# Mutating an antibody Fv against a LuxR-family regulator

The target, a bacterial LuxR-family regulatory protein or one domain of it: MLTDQQAAILPEYGNKRTTPISNAYSVLTKRSIFSKRETEILFWMAEGLTSKEIALKLYVSEHTIINHRKNMQEKSGVPNAVALVSYAIRNGFI

The starting Fv, heavy and light chains: VH: QVQLVQSGAEVKKPGESLKISCKGSGYTFTEYGIGWVRQKPGKGLEWVGIILPGNGGTRYSPSFQGLVTFSADKSSSTAYLQWSSLQASDTAIYYCARKPPSLDIDGMDVWGQGTTVTVSS VL: QSVLTQPPSASGTPGQRVTISCSGGSSNIGVLGVNWYQQLPATAPKLLIYNDNKRPSGVSDRFSGSKSGTSASLAISGLQSVDEADYFCAARDRSKGITLFGGGTKLTVL

Predicted starting complex, target first:
């Protein structure tokens, strides 16, 4: 099994949905680049919820959600919310 | 200092309407959520739902959907819980509680003193 | 409507360490933070622990929280008579989109 440190050096998967084999390293690791709270936001984004709807689900302000989404896009290097969700799914983060 | 102060005890009959209040002070009211929690006599805590006063968003527990209404008045920093037709089974203490806007604090950090509602014929 | 399971009662003597368990599922405790509330007799609940193991300012370090899998635990060390209260765990449920409370544990200090 891969260690937490080895998970940090796994090769980046592509920008699009890939075969189950390309997701294997992400599934085998316990470590995501996203925090627990970011992962929860990603879960609802994948369910199609808007920032306003997610804020209500999580009992926080819409501004809080918008800021988290912006930060996740920046650290993932993706250009928009659709790409962010796709990136997270391809890497097994959600 | 941060406070939530609730309206006084109510004694009502079945079928009557009721609106109880929860006034926040000592903080920016529109930045925090207001959760409502019911406690029947001798029983535990039940989540009724939450209102986000900043934009009016509401979320109800399925057990309360259609039975109660949340509202808030930003100018008076007051949240409300309302019934259009009370039943005897609504007899309980109703708490309001403040939910911080950040995800780092996932609980309700300040509670009102509770409003006792008694519904009997 | 509690779906988090707590023992209905617990007891201890002054100075002992007592634990209170809270059992949930993979859509709540397994993936989201657990909160603990203390309700002293005839008072409003008070936030005691949030996000599994964090204490708000003003809460004694005699109180600690932990979580393993879908179960959480509140520990009270150096038990005191003023700790006699009802204790409730709570967590959001991701699949239902609501907050769940445990049924509560009445702690008696003997």
């Amino acid at each position: 099994m891969l260690t937490d440190q080895q998970a940090a050096i796994l090769p980046e998967y592509g920008n699009k949905r890939t075969t189950p084999i390309s997701n294997a390293y992400s599934v085998l690791t316990k470590r995501s680049i996203f925090s627990k709270r970011e992962t929860e936001i990603l879960f609802w984004m994948a369910e199609g919820l808007t920032s306003k709807e997610i804020a209500l689900k999580l009992y926080v302000s819409e501004h809080t959600i918008i800021n988290h989404r912006k930060n996740m896009q920046e650290k993932s290097g993706v250009p928009n919310a659709v790409a962010l969700v796709s990136y997270a799914i391809r890497n097994g983060f959600i | 200092q941060v406070q939530l102060v609730q309206s006084g005890a109510e004694v009502k009959k079945p079928g009557e309407s009721l609106k109880i209040s929860c006034k926040g002070s000592g903080y920016t009211f529109t930045e925090y959520g207001i959760g409502w929690v019911r406690q029947k006599p001798g029983k535990g805590l039940e989540w009724v739902g939450i209102i986000l006063p900043g934009n009016g968003g509401t979320r109800y527990s399925p057990s309360f959907q259609g039975l109660v209404t949340f509202s808030a008045d930003k100018s008076s920093s007051t949240a409300y819980l309302q019934w259009s037709s009370l039943q005897a089974s609504d007899t309980a203490i109703y708490y309001c509680a403040r939910k911080p806007p950040s995800l780092d604090i996932d609980g309700m950090d300040v509670w009102g003193q509770g409003t006792t509602v008694t519904v009997s014929s | 409507q509690s779906v988090l399971t707590q023992p209905p009662s617990a007891s201890g003597t002054p100075g002992q360490r007592v634990t209170i368990s809270c059992s949930g599922g993979s859509s709540n405790i397994g993936v989201l933070g657990v909160n603990w509330y203390q309700q002293l007799p005839a008072t409003a609940p008070k936030l005691l622990i949030y996000n599994d193991n964090k204490r708000p300012s003003g809460v004694s370090d005699r109180f600690s929280g932990s979580k393993s899998g879908t179960s959480a635990s509140l520990a009270i060390s150096g038990l005191q008579s003023v700790d006699e209260a009802d204790y409730f765990c709570a967590a959001r449920d991701r699949s239902k989109g609501i907050t769940l409370f445990g049924g509560g544990t009445k702690l008696t200090v003997l």

The site is largely helical. It takes in target Lys36, Arg37, Glu40, Ile41, Phe43 and Trp44, then Lys52 and Ala55 through Leu58, a loop from Tyr59 to Ser61, and finally Thr64 and His68.

All structures and outcomes here come from computation, not experiment. Numbering runs sequentially along each chain rather than following an antibody scheme. Each round mutates the baseline, the best design so far. Initially that is the starting Fv, which cannot be placed reliably on the target.

## Round 1: light G97T

Light Gly97 lies in CDR-L3 and, without a reliable pose, has no assignable contacts. The predicted interaction between the target and the G97T variant is essentially unaffected, so the baseline stays. The threonine lies against target Trp44 and Lys57, but that contact apparently adds little.

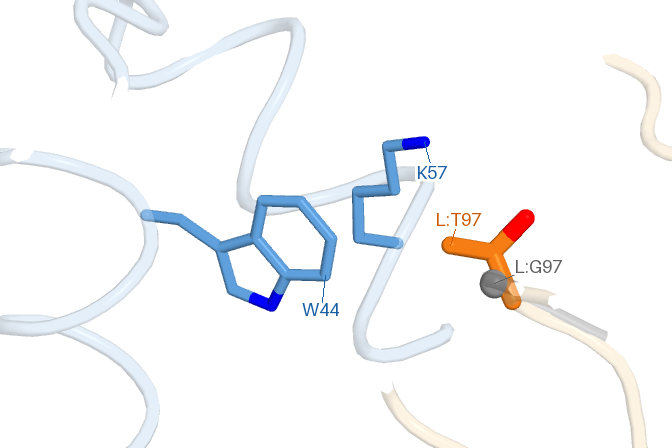
Light G97T beside target Trp44 and Lys57, with the old side chain gray, the new one orange and target residues blue. The close-ups each come from a single predicted structure, whose polar contacts are dashed; only those that persist from model to model count as bonds in the text.

## Round 2: light R94Y

Light Arg94, also in CDR-L3, likewise has no defined partners yet. Carrying R94Y, the binder is predicted to bind less well than the baseline, and the mutation is dropped. The pose remains uncertain, so no contact explains the cost of trading a positive charge for an aromatic ring.

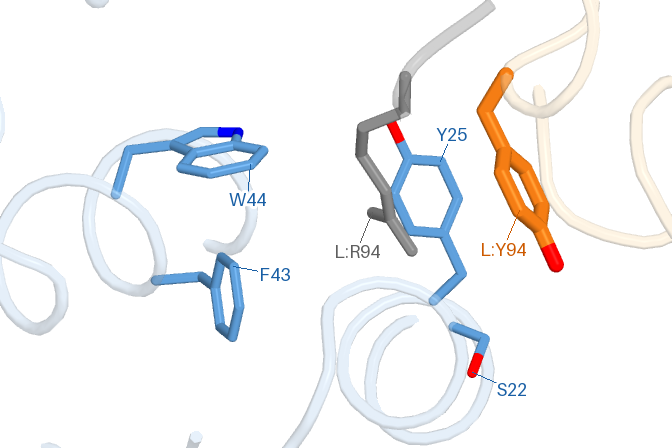
Light R94Y with target Ser22, Tyr25, Phe43 and Trp44.

## Round 3: heavy G54D/N55D

Heavy Gly54 and Asn55 are neighbors in CDR-H2, again with no assignable contacts. Introduced together, G54D/N55D improves the predicted affinity and becomes the baseline.

The Fv now has a defined pose. Heavy Asp55 just grazes target Lys52, while Asp54 finds no lasting partner. Negative charge near the lysine may help, as may a stiffer loop without its glycine, but neither mutation can be credited alone.

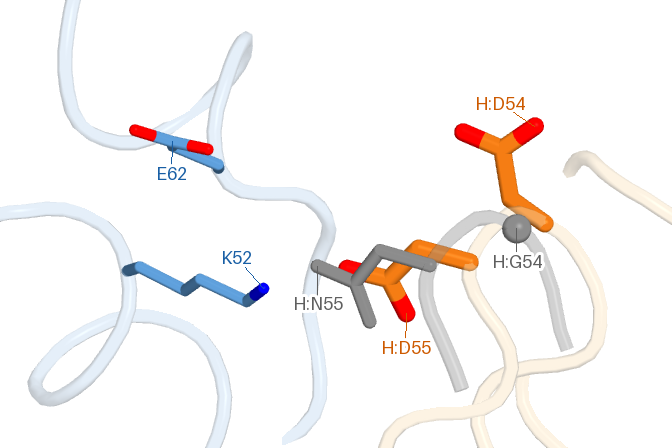
Heavy G54D/N55D with target Lys52 and Glu62.

## Round 4: heavy L52P/D106S

Heavy Leu52 in CDR-H2 rests against target Leu56 and Tyr59, and heavy Asp106 in CDR-H3 forms a salt bridge with target Arg37. The modelled interaction with the L52P/D106S variant suffers badly, and the pair is discarded.

The pose is no longer dependable. Proline shortens the hydrophobic reach and constrains the backbone, while serine removes the charge. Either or both could be responsible.

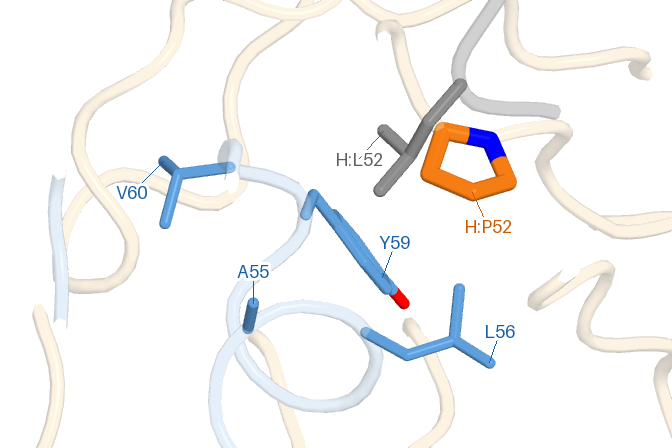
Heavy L52P, superposed on the earlier design's pose, with target Ala55, Leu56, Tyr59 and Val60.

## Round 5: heavy I105A

Heavy Ile105 in CDR-H3 makes no persistent contact with the target. With I105A, predicted binding is impaired, so isoleucine stays. The variant cannot be placed reliably, which direct contacts do not explain. Perhaps the larger side chain supports the loop from within.

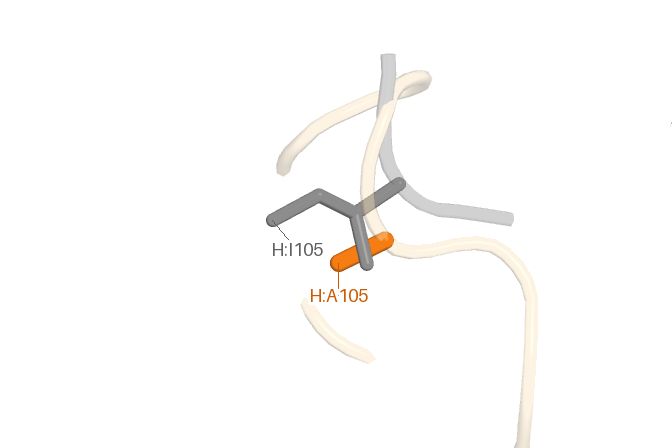
Heavy I105A, with no target residue near enough to be drawn.

## Round 6: light V31L

Light Val31 in CDR-L1 also lacks a consistent target partner. V31L gives a better computed affinity and joins the baseline.

The leucine has no regular partner either, so the effect is presumably indirect. Heavy Asp104 gains a salt bridge with target Arg37, while light Leu32 loosens from target Glu40 and light Arg92 from target Leu58. A small resettling of the Fv may favor the new charge pair.

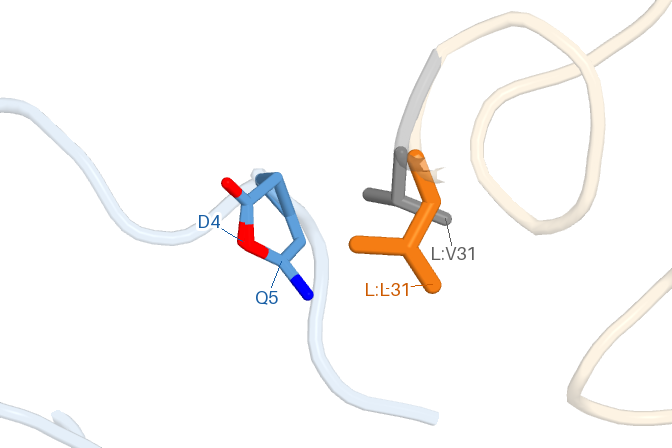
Light V31L near target Asp4 and Gln5, with the earlier binder superposed on the variant's pose.

## Round 7: heavy L103T/light G97I

Heavy Leu103 in CDR-H3 nestles among target Arg37, Leu58, Val60 and His68, whereas light Gly97 has no stable contact. The predicted interaction suffers in the double variant, and neither mutation is kept.

Heavy Thr103 hydrogen-bonds to target His68 and, through its backbone, to Arg37, but no longer reaches Leu58. Light Ile97 leans on target Trp44 and Lys57, and heavy Asp106 replaces Asp104 as the partner of target Arg37. Polar bonds may compensate poorly for lost hydrophobic contact, though the two mutations cannot be separated.

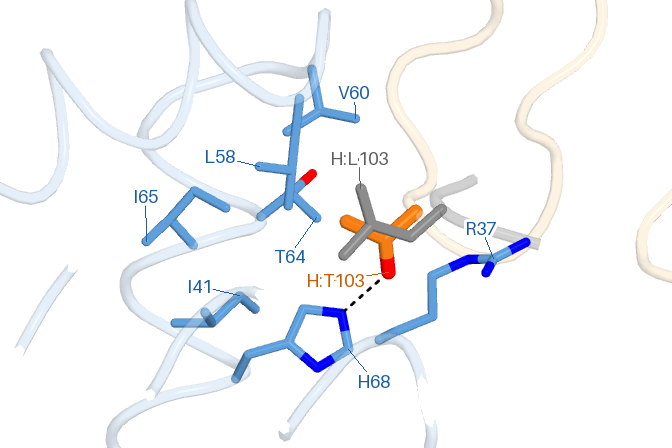
Heavy L103T among target Arg37, Ile41, Leu58, Val60 and His68.

## Round 8: heavy L103M

Here heavy Leu103 changes alone, in the same pocket between target Arg37, Leu58, Val60 and His68. Carrying L103M, the binder is severely impaired in predicted binding, and leucine is retained. No trustworthy pose remains. Methionine is similarly hydrophobic but unbranched and more flexible, which suggests that shape matters here.

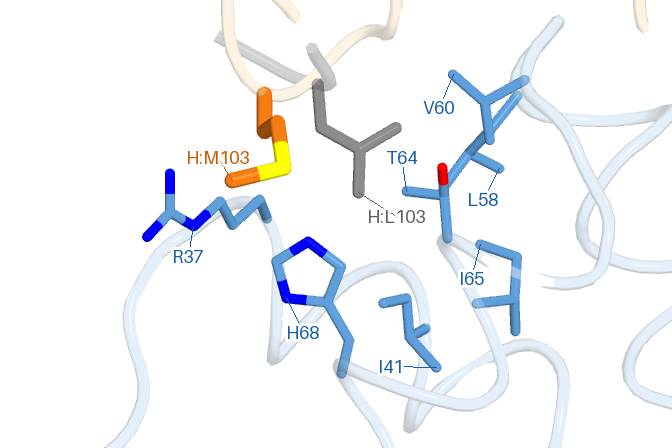
Heavy L103M, superposed on the earlier design's pose, among target Arg37, Ile41, Leu58, Val60 and His68.

## Round 9: light L32F

Light Leu32 in CDR-L1 only brushes target Glu40. L32F compromises the predicted affinity and is set aside.

The ring makes fuller contact with Glu40, whose salt bridge passes from light Arg92 to light Arg94. Light Arg92 instead meets target Leu58 and hydrogen-bonds to its backbone. These exchanges do not clearly explain the decline, although an aromatic face is an indifferent partner for a carboxylate.

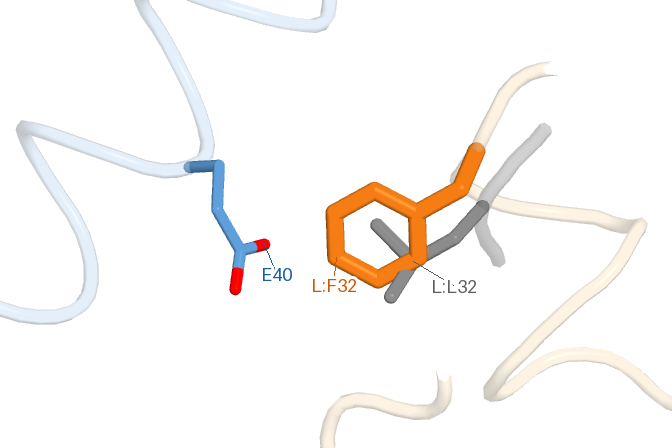
Light L32F beside target Glu40.

## Round 10: heavy L103W

Heavy Leu103, still against target Arg37, Leu58, Val60 and His68, now becomes tryptophan. The computed interaction suffers heavily, and the baseline stands. The Fv loses its defined placement, probably because the indole is too bulky. Together with threonine and methionine, this points to a pocket closely matched to leucine.

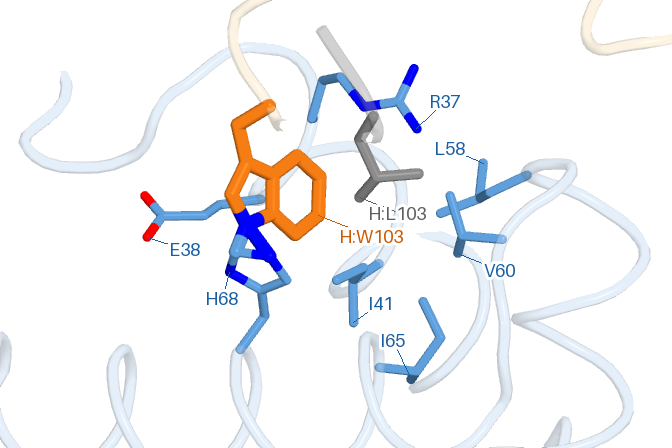
Heavy L103W among target Arg37, Glu38, Ile41, Leu58, Val60 and His68.

## Round 11: heavy I50F

Heavy Ile50 in CDR-H2 sits against target Tyr59. With I50F, the binder is predicted to be far weaker than the baseline, so the mutation is dropped. The pose becomes uncertain. Although two rings can stack well, phenylalanine here may take up the room that the tyrosine needs.

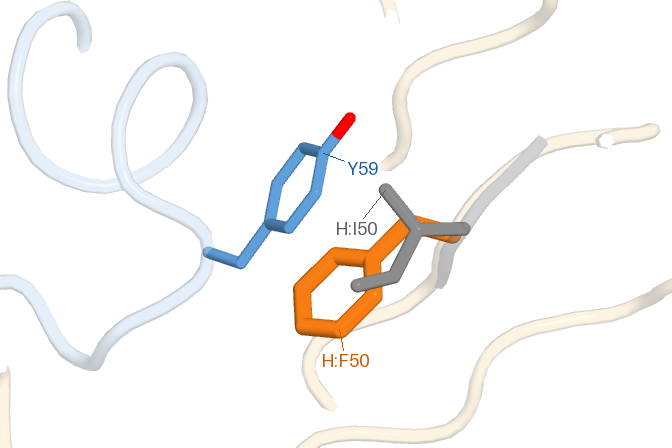
Heavy I50F beside target Tyr59.

## Round 12: heavy D104I/light R94F

Heavy Asp104 lies against target Arg37 and forms a salt bridge with it, while light Arg94 rests on target Phe43 and Trp44. Together the mutations lower the predicted affinity, and neither is carried forward.

Heavy Ile104 loses touch with the target, and heavy Asp106 again takes over Arg37. Light Phe94 spreads across target Ala24, Leu28, Glu40, Phe43 and Trp44. The broader hydrophobic contact may not repay the removal of two charges, but the cost cannot be assigned to either mutation.

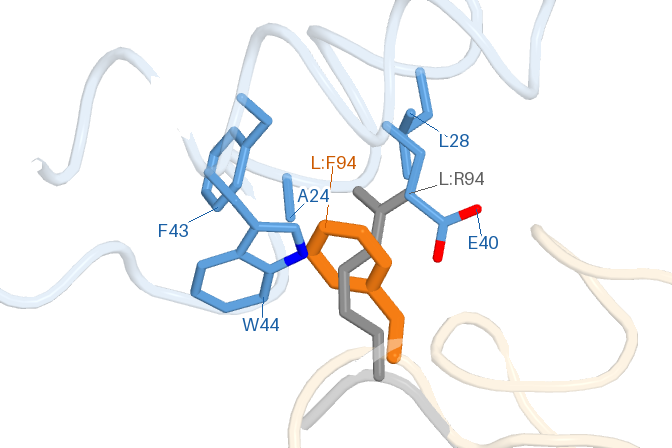
Light R94F with target Ala24, Leu28, Glu40, Phe43 and Trp44, the earlier binder superposed on the variant's pose.

## Round 13: light G97D

Light Gly97 still has no lasting contact with the target. The predicted interaction with the G97D variant benefits greatly, and this becomes the baseline.

The aspartate lies against target Lys57 and forms a salt bridge with it. Heavy Pro101 gains backbone hydrogen bonds to target Ser61 and Thr64, and heavy Asp55 settles against target Lys52. Like-charge approaches disappear between heavy Arg59 and target Lys57, and between heavy Asp55 and target Glu62, although light Arg92 loses its salt bridge to target Glu40. Pairing the lysine, which neither threonine nor isoleucine can do, plausibly seats the whole Fv better.

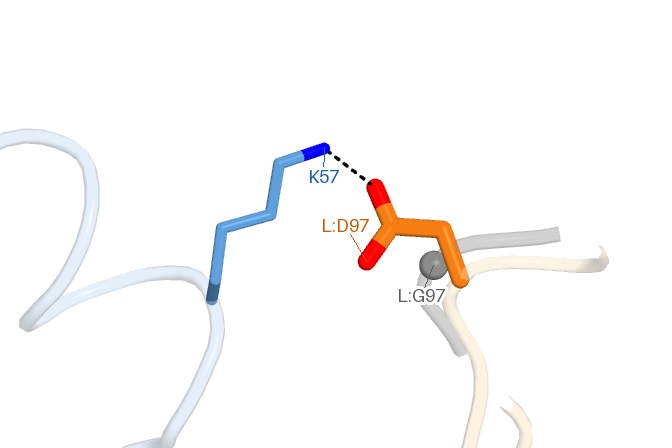
Light G97D beside target Lys57.

## Round 14: heavy P101L

Heavy Pro101 in CDR-H3 hydrogen-bonds through its backbone to the backbone of target Ser61 and to Thr64. Carrying P101L, the binder is strongly impaired in modelled binding, so proline stays.

Leucine preserves those bonds and adds contact with target Val60 and Ser61. However, heavy Leu103 pulls away from target Ile41 and Leu58, and heavy Leu52 from target Tyr59, while heavy Lys99 gains a hydrogen bond to that tyrosine's backbone. Proline probably holds the loop in a shape that lets the hydrophobic contacts close.

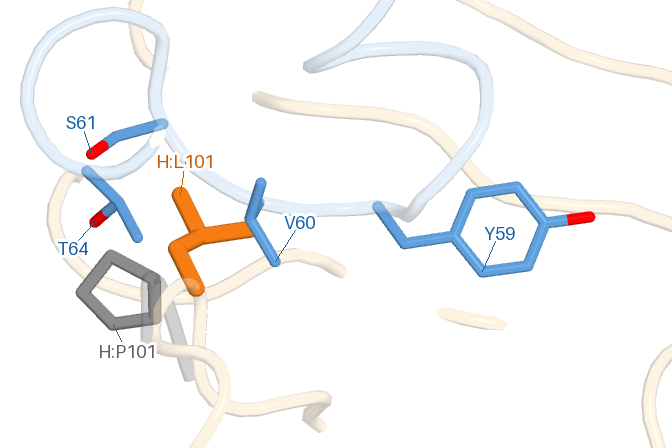
Heavy P101L with target Tyr59, Val60, Ser61 and Thr64.

## Round 15: light D97T

Light Asp97 contacts target Lys57 and pairs with its charge. D97T gives a compromised predicted affinity, and aspartate is retained.

Threonine again touches target Trp44 and Lys57, without a salt bridge. The heavy Pro101 hydrogen bonds and heavy Asp104 salt bridge also go, and gains elsewhere, including the restored pairing of light Arg92 with target Glu40, do not compensate. This supports the inference that charge matters more than simple contact at light position 97.

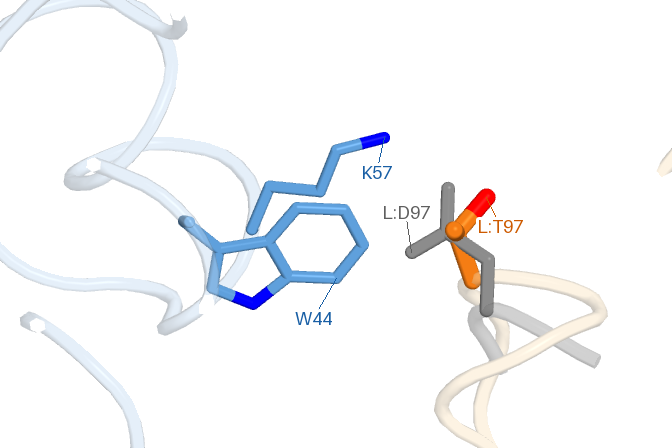
Light D97T beside target Trp44 and Lys57.

## The final design

The best design overall is the round 13 variant: VH: QVQLVQSGAEVKKPGESLKISCKGSGYTFTEYGIGWVRQKPGKGLEWVGIILPDDGGTRYSPSFQGLVTFSADKSSSTAYLQWSSLQASDTAIYYCARKPPSLDIDGMDVWGQGTTVTVSS VL: QSVLTQPPSASGTPGQRVTISCSGGSSNIGLLGVNWYQQLPATAPKLLIYNDNKRPSGVSDRFSGSKSGTSASLAISGLQSVDEADYFCAARDRSKDITLFGGGTKLTVL

It carries heavy G54D/N55D and light V31L/G97D. Its interface is modelled with confidence, and it is predicted to bind far better than the starting Fv.

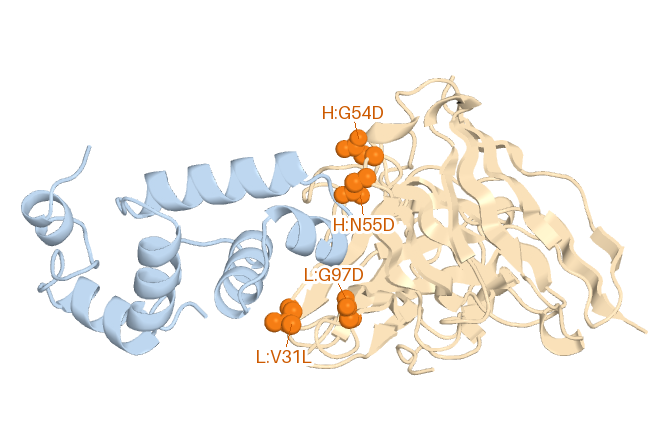
The whole final complex, with the target pale blue, the binder pale orange and side chains that differ from the start as orange spheres.

## What this target wants

The predictions favor a closely fitted hydrophobic center. Heavy Leu103 fills the pocket formed by target Arg37, Ile41, Leu58, Val60 and His68, with heavy Pro101 bonding to target Ser61 and Thr64 nearby. Target Tyr59 is cradled by heavy Trp47, Ile50, Leu52 and Lys99, and hydrogen-bonded by light Arg92 and Thr99.

Around that center they favor complementary charges, most clearly light Asp97 for target Lys57. Heavy Asp104 pairs with target Arg37, and light Arg94 pairs with target Glu40 while covering Phe43 and Trp44. The heavy Asp54/Asp55 pair near target Lys52 is favored as a unit, and light Leu31 and heavy Ile105 seem to help indirectly.

The predictions argue against aromatic replacements at heavy 50 and 103 or light 32, and against neutralizing the paired charges. They also discourage disturbing heavy Pro101 or Leu103, where even methionine in place of leucine is poorly tolerated. Extra contact at one residue repeatedly fails to improve predicted binding, so each mutation is best judged across the whole interface.